# Reading the interface of a helical minibinder

The target was an orphan protein from Pseudoalteromonadaceae, or possibly one domain of it. Its binding site was a helical surface of nonpolar side chains flanked by charged and polar ones.

Target sequence: MKHLMFGVFILLMLSACGKKAEPEQTEIQQSPEVTLGQQFDSYQGLAWQVVEALQNQSTAQHLQDLTLKLISSSTGLFLNLKAQLPECEASLQAMANVTEFQQQQSDDTEALKNEITINLEPELPEFAAASCYHAQQLLLNPLAIYKLAQQTGLAQDDYQSAKLKMIDSFARIKQLELITAID

Starting binder, 64 residues: QSLREMFRYFAEHGDEEEFFMYAYRRLERLQDAKKDGGSDEDEEEIEELEEIILELLRKFRKRR

Predicted structure:
């Protein structure tokens, strides 16, 4: 039911000049739901924090924290994109599964231990559509920066490489906004 | 530089998102070529493109 909200009719109205929501259902739902546009904005806000941290050559731990926050907060975005891009369903579901990693704490011991179980090398399903490549990078880019930040000693080239990956996410979002007809 | 002149033109005509995509794709191509032995001129262009892209991203963020 919730997957039927706005996808079909929005695609018919498309283009940058028409933000026009013609939901698949004829009923208009009031805004308790987070829109795809708001999810793109939330991603870009955190992605910008990563860019700023890279510009300032922040610590590896800070980069790990920011990228994990970006990844873990992307579950809803990937599931919403799954509803909008059925040709990418298997890939987007696999991506959403990666974002649901756990930090485990032992509350009954003196040492609180955070154990992060994120899959660093996800095997994403094959696909043919360019839209799936754009969406895939929204996970792989921050994941690559997280992996890089696990290394001992970040060189200037490491910060530059990571910055390019995060900038790539902004480019992918602009492509996805065009594909999903969001202003 | 001609990149700065192009940026100024697109900024004046409200086509900044188009220029962002152009600048990013050009940056990506130059970074790929750098892995195969880029020139000093390529490195300077990469740095200039990055500065312009970050300036554009700051502008886009302020408009949201």

Every structure here was predicted, and every binding outcome was computed from those structures rather than measured.

At the start, binder helix 2 lay along the target from Leu164 to Lys174, while helix 3 reached target residues including Trp48, Lys163 and Ile167. Each design was made from the running best and compared with it.

## Helix 2 and the contacts near target Lys163

The variant with valine in place of Phe20 and alanine in place of Leu57 lost a great deal of predicted affinity. Binder Phe20 had rested against target Phe170, Ala171 and Lys174, and Leu57 against Trp48 and Phe170. The variant could not be placed reliably on the target. Shrinking both side chains probably left too little nonpolar surface to cover Phe170.

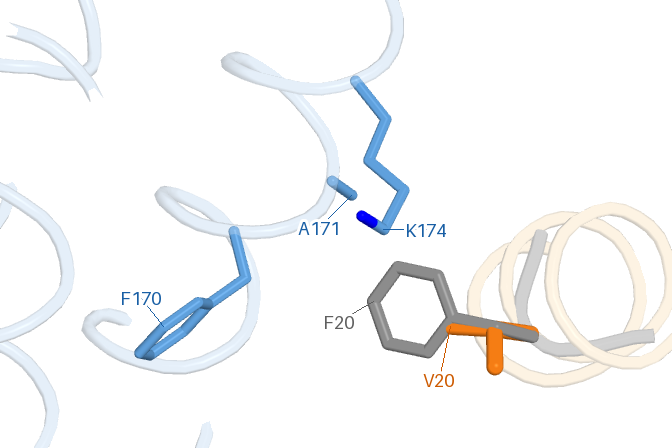
Valine (orange) in place of Phe20 (gray), overlaid on the earlier pose, with target Phe170, Ala171 and Lys174 (blue). In every panel, a dashed line is a polar contact in that particular model; a bond that most other predictions lack is treated as absent in the text.

For tyrosine in place of Phe20 and histidine in place of Glu50, the predicted consequence was a large loss of binding. Binder Glu50 had made a hydrogen bond to target Gln160 and a salt bridge to Lys163. No dependable complex emerged, so either burying a hydroxyl at position 20 or removing that negative charge could have been responsible.

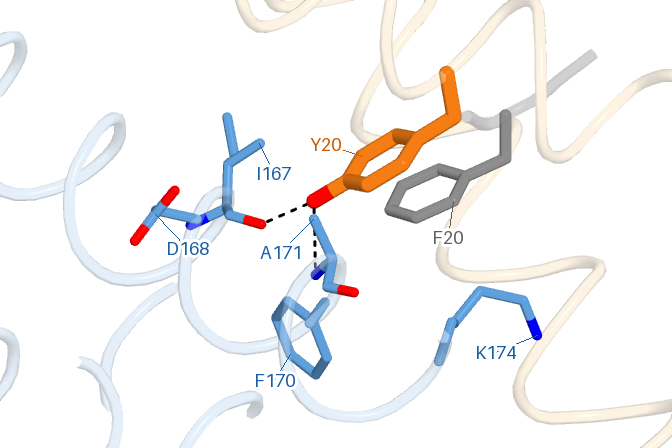
Tyrosine in place of Phe20, with target Ile167, Asp168, Phe170, Ala171 and Lys174.

With aspartate in place of both Glu17 and Glu47, predicted binding to the target improved. Binder Asp17 kept the packing and salt bridge with target Lys174, and position 47 had no steady contact before or after. Aspartate carries the same charge on a shorter side chain, but the contacts did not explain the gain. Both mutations were carried forward.

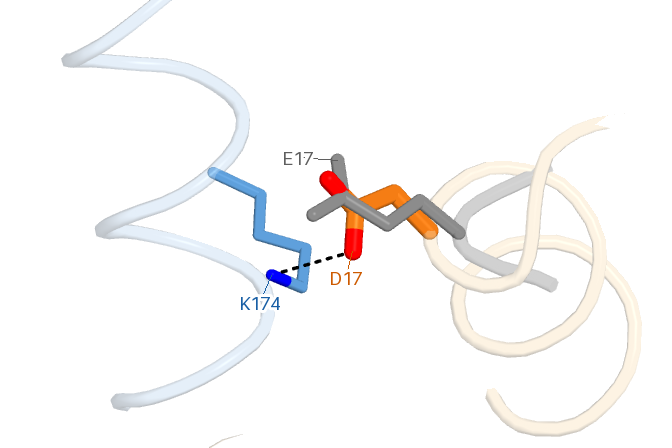
Aspartate in place of Glu17, beside target Lys174.

Modelled with the target, the variant with asparagine in place of Phe20 and glutamine in place of Glu50 was a weaker binder. Asn20 reached only target Lys174, and Gln50 traded its polar bonds for packing against Leu164 and Ile167. The binder shifted, and its Met21 lost contact, although its Glu51 picked up target Lys163. That substitute salt bridge apparently could not offset the losses.

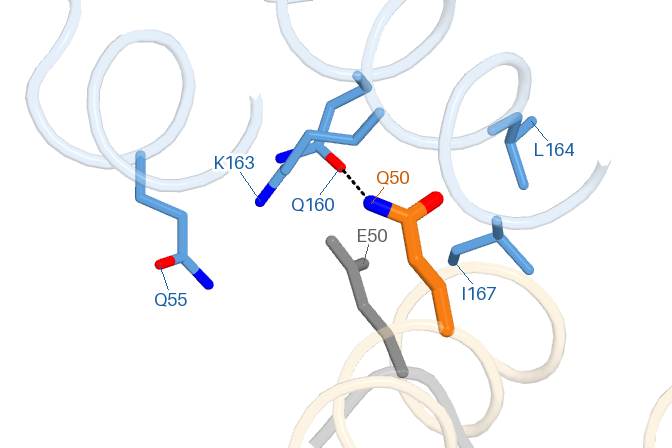
Glutamine in place of Glu50, with target Gln55, Gln160, Lys163, Leu164 and Ile167.

## Facing target Trp48 and Ile167

With alanine in place of Arg25 and methionine in place of Arg58, predicted binding weakened sharply. Binder Arg25 had only grazed target Gln175, and Met58 lay against Trp48 as the arginine had. Elsewhere, binder Glu50 gained contact with target Leu164 but lost its hydrogen bond to Gln160. These modest changes did not account for so large a drop.

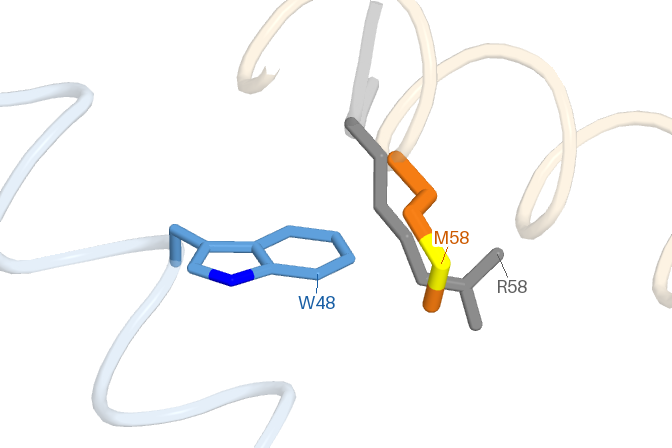
Methionine in place of Arg58, beside target Trp48.

Isoleucine in place of Phe20 and asparagine in place of Tyr24 yielded a far looser binder in the prediction. Binder Tyr24 had covered target Ile167, Asp168 and Ala171 and hydrogen-bonded to Asp168. The variant had no trustworthy pose. Both mutations removed aromatic rings from helix 2, and asparagine is a poor helix former, so packing and helix stability may both have suffered.

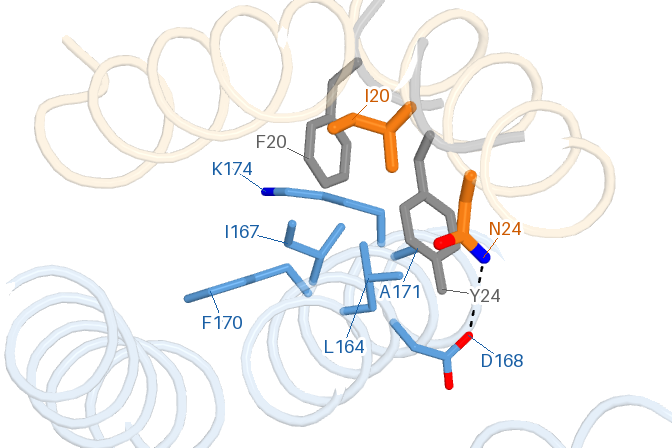
Asparagine in place of Tyr24 and isoleucine in place of Phe20, with target Ile167, Asp168, Phe170 and Ala171.

The variant with proline in place of Glu50 and glutamate in place of Arg61 lost predicted affinity. Pro50 touched target Leu164 but gave up the bonds to Gln160 and Lys163. Glu61 stayed on Trp48 and added a hydrogen bond, while binder Gln31 and Phe60 lost their packing. Proline lacks a backbone amide hydrogen and may also have distorted helix 3.

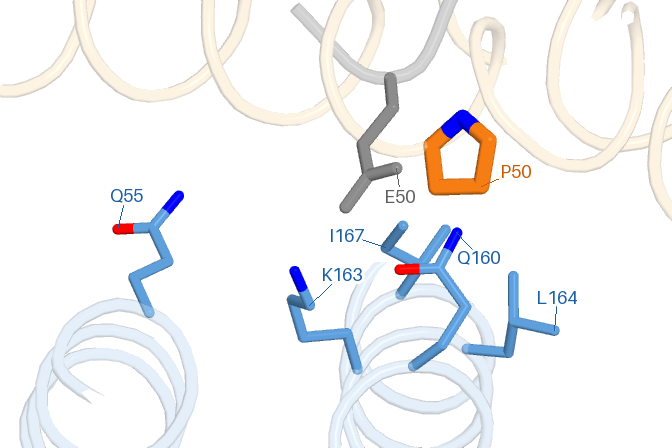
Proline in place of Glu50, with target Gln160, Lys163, Leu164 and Ile167.

For leucine in place of Met21 and glutamine in place of Glu50, the computed result was a loss of binding. Binder Met21 had spanned target Ala171, Lys174 and Gln175, whereas the branched leucine only brushed Gln175 in a shifted pose. Gln50 packed against Lys163, Leu164 and Ile167 and hydrogen-bonded to the lysine, but a neutral amide cannot form a salt bridge. Either lost reach or lost charge could have mattered.

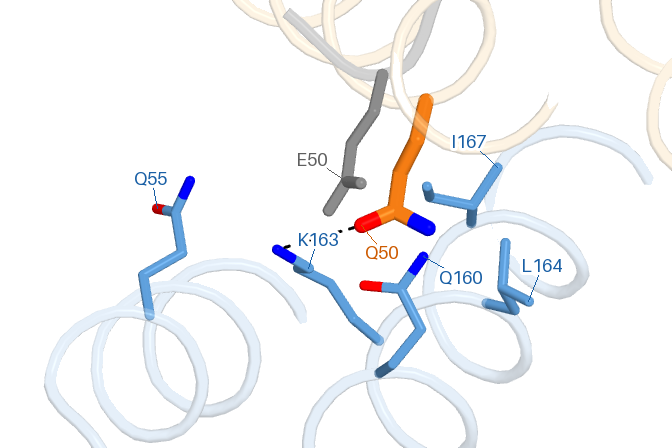
Glutamine in place of Glu50 in the Leu21 design, with target Gln160, Lys163, Leu164 and Ile167.

With glutamate in place of Ile53 and alanine in place of Arg64, expected binding to the target was greatly reduced. Binder Ile53 had sat against target Ile167, and the terminal Arg64 had paired with Asp41. No reliable arrangement was found. A carboxylate facing a nonpolar side chain was probably costly, though its effect could not be separated from removal of the salt bridge.

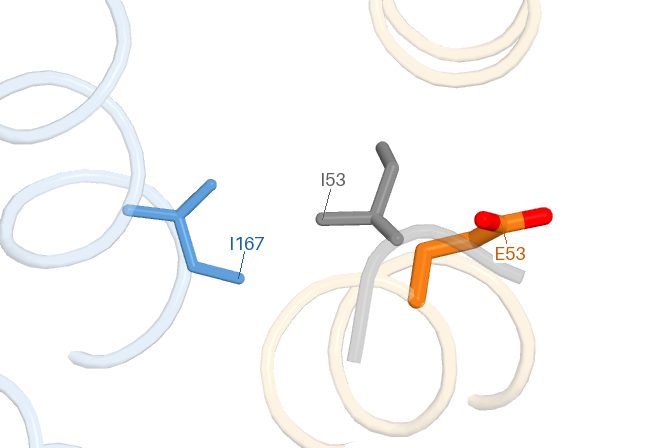
Glutamate in place of Ile53, overlaid on the earlier pose, beside target Ile167.

## Along target Asp168 and Lys174

Modelled with the target, the variant with serine in place of Met21 was a much weaker binder. It had no convincing pose, and this lone mutation tied the loss to position 21. Small, polar serine presumably could not fill the space that methionine had occupied over target Ala171, Lys174 and Gln175, a reading consistent with leucine's poor contact there.

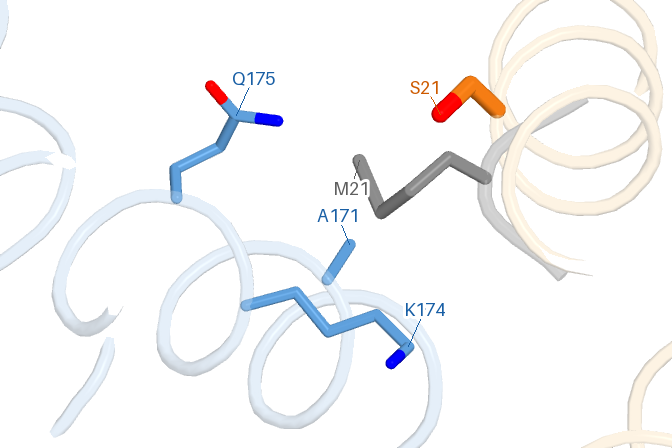
Serine in place of Met21, with target Ala171, Lys174 and Gln175.

With phenylalanine in place of Asp17 and aspartate in place of Arg58, computed binding weakened greatly. Phe17 packed against target Lys174 and Leu178 but could not keep the salt bridge, and binder Phe20 and Met21 both lost touch with that lysine. Asp58 still met Trp48. The damage may have come from the disruption around Lys174, from a negative charge beside the tryptophan ring, or from both.

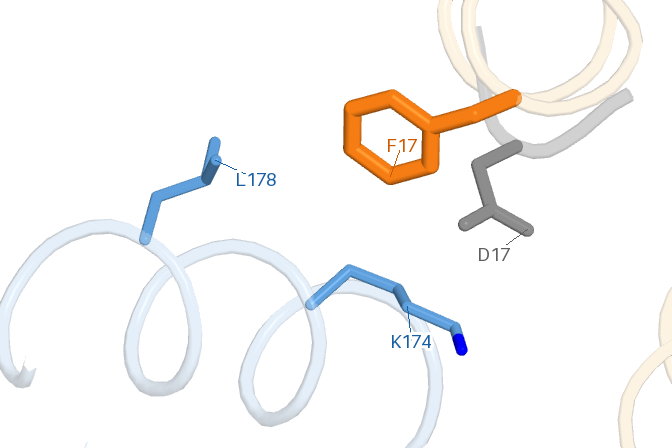
Phenylalanine in place of Asp17, with target Lys174 and Leu178.

Histidine in place of Tyr24 and methionine in place of Arg61 yielded a far tighter predicted binder. His24 left target Ile167 but kept its contact with Ala171 and the hydrogen bond to Asp168. Met61 lay against Gln44 as well as Trp48. Binder Glu50 also gained contact with target Leu164, and binder Leu54 with Ile167. A smaller ring and a flexible nonpolar chain may have let the helices seat better, although neither mutation was tested alone. Both joined the running best.

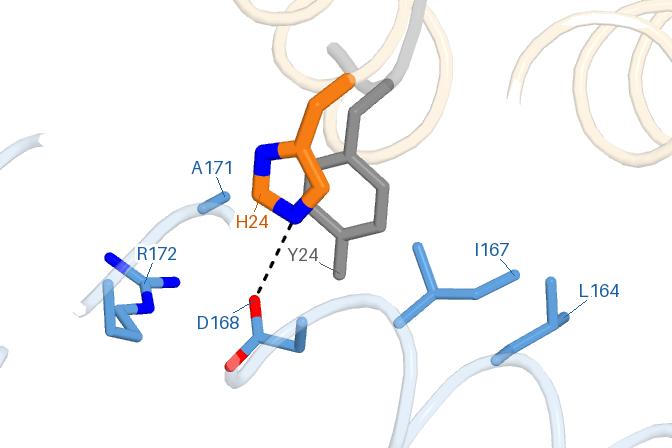
Histidine in place of Tyr24, with target Leu164, Ile167, Asp168, Ala171 and Arg172.

## Helix 3 between target Gln160 and Ile167

The variant with alanine in place of Ile53 gained predicted affinity. Ala53 still touched target Ile167, and binder Phe20 and Leu57 now reached it too. Trimming the branched side chain probably made room for these neighbours while keeping the spot nonpolar, unlike the earlier glutamate. Alanine also suits a helix well. This mutation was carried forward.

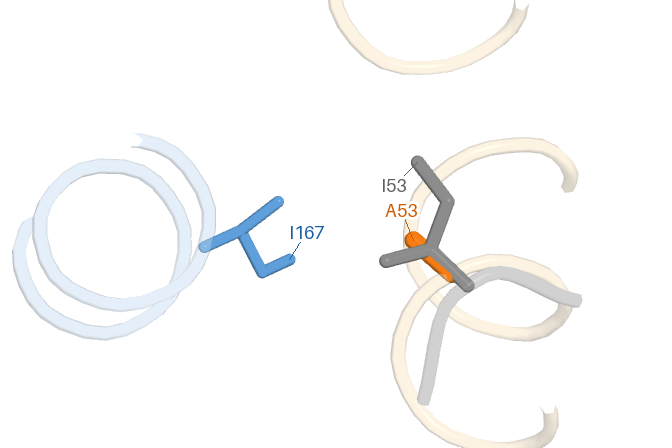
Alanine in place of Ile53, beside target Ile167.

For isoleucine in place of Glu50 and lysine in place of Arg58, the predicted consequence was a large loss of binding. Ile50 packed widely, against target Gln160, Lys163, Leu164 and Ile167, but offered neither hydrogen bond nor salt bridge. Lys58 stayed on Trp48. On helix 2, Phe20 lost target Ile167, and Met21 lost Ala171 and Lys174. Extra packing along one helix seemed to come at the expense of the other.

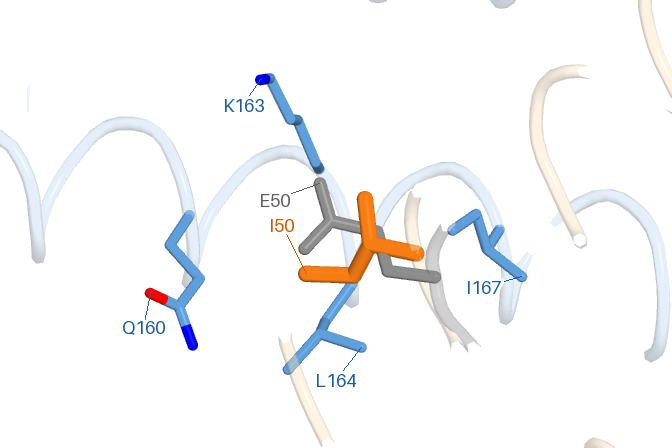
Isoleucine in place of Glu50, with target Gln160, Lys163, Leu164 and Ile167.

With methionine in place of Ile46, predicted binding to the target was about unchanged. The isoleucine had only skimmed target Gln160 and Leu164, and methionine skimmed Leu164 alone. Swapping nonpolar side chains at the rim apparently mattered little, and the running best kept Ile46.

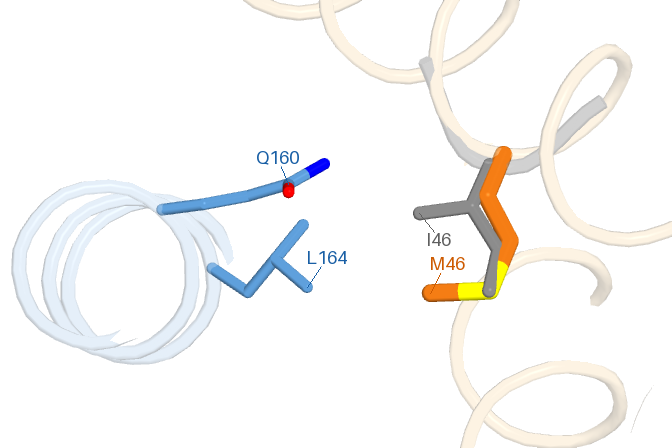
Methionine in place of Ile46, with target Gln160 and Leu164.

## The whole interface

The best design overall carried Asp17, His24, Asp47, Ala53 and Met61, and was predicted to bind far better than the start. In its confidently modelled interface, binder Asp47 also hydrogen-bonded to target Gln160.

Final binder: QSLREMFRYFAEHGDEDEFFMYAHRRLERLQDAKKDGGSDEDEEEIDELEEIALELLRKFMKRR

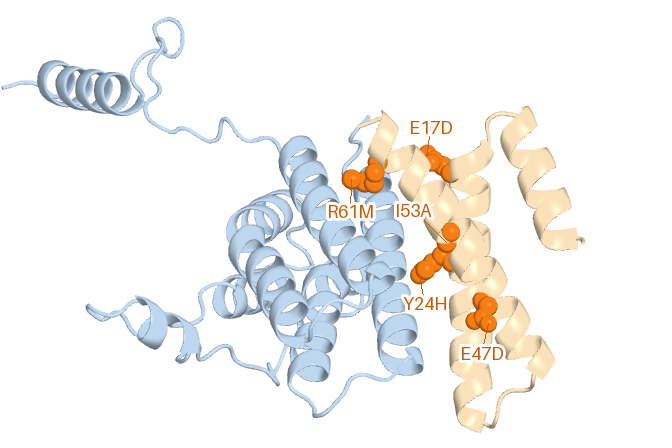
The final complex, with the target pale blue, the binder pale orange and the side chains that differ from the start as orange spheres.

The predictions favored a nonpolar centre on the binder: phenylalanine at 20 and leucine at 57 over target Ile167 and Phe170, a long methionine at 21 over Ala171, and a small alanine at 53. As a pair, they also favored histidine at 24, bonded to target Asp168, and methionine at 61 against Gln44 and Trp48. Around this centre, the preferred designs kept an acid at 17 for target Lys174, glutamate at 50 for Gln160 and Lys163, and arginines at 58 and 64 for Trp48 and Asp41.

The predictions disfavored serine at 21, along with every design that replaced binder Phe20, Glu50 or Arg58 or put a charge at 53. Of all these preferences, only methionine over serine at 21 and alanine over isoleucine at 53 rested on single mutations, so the others were less certain.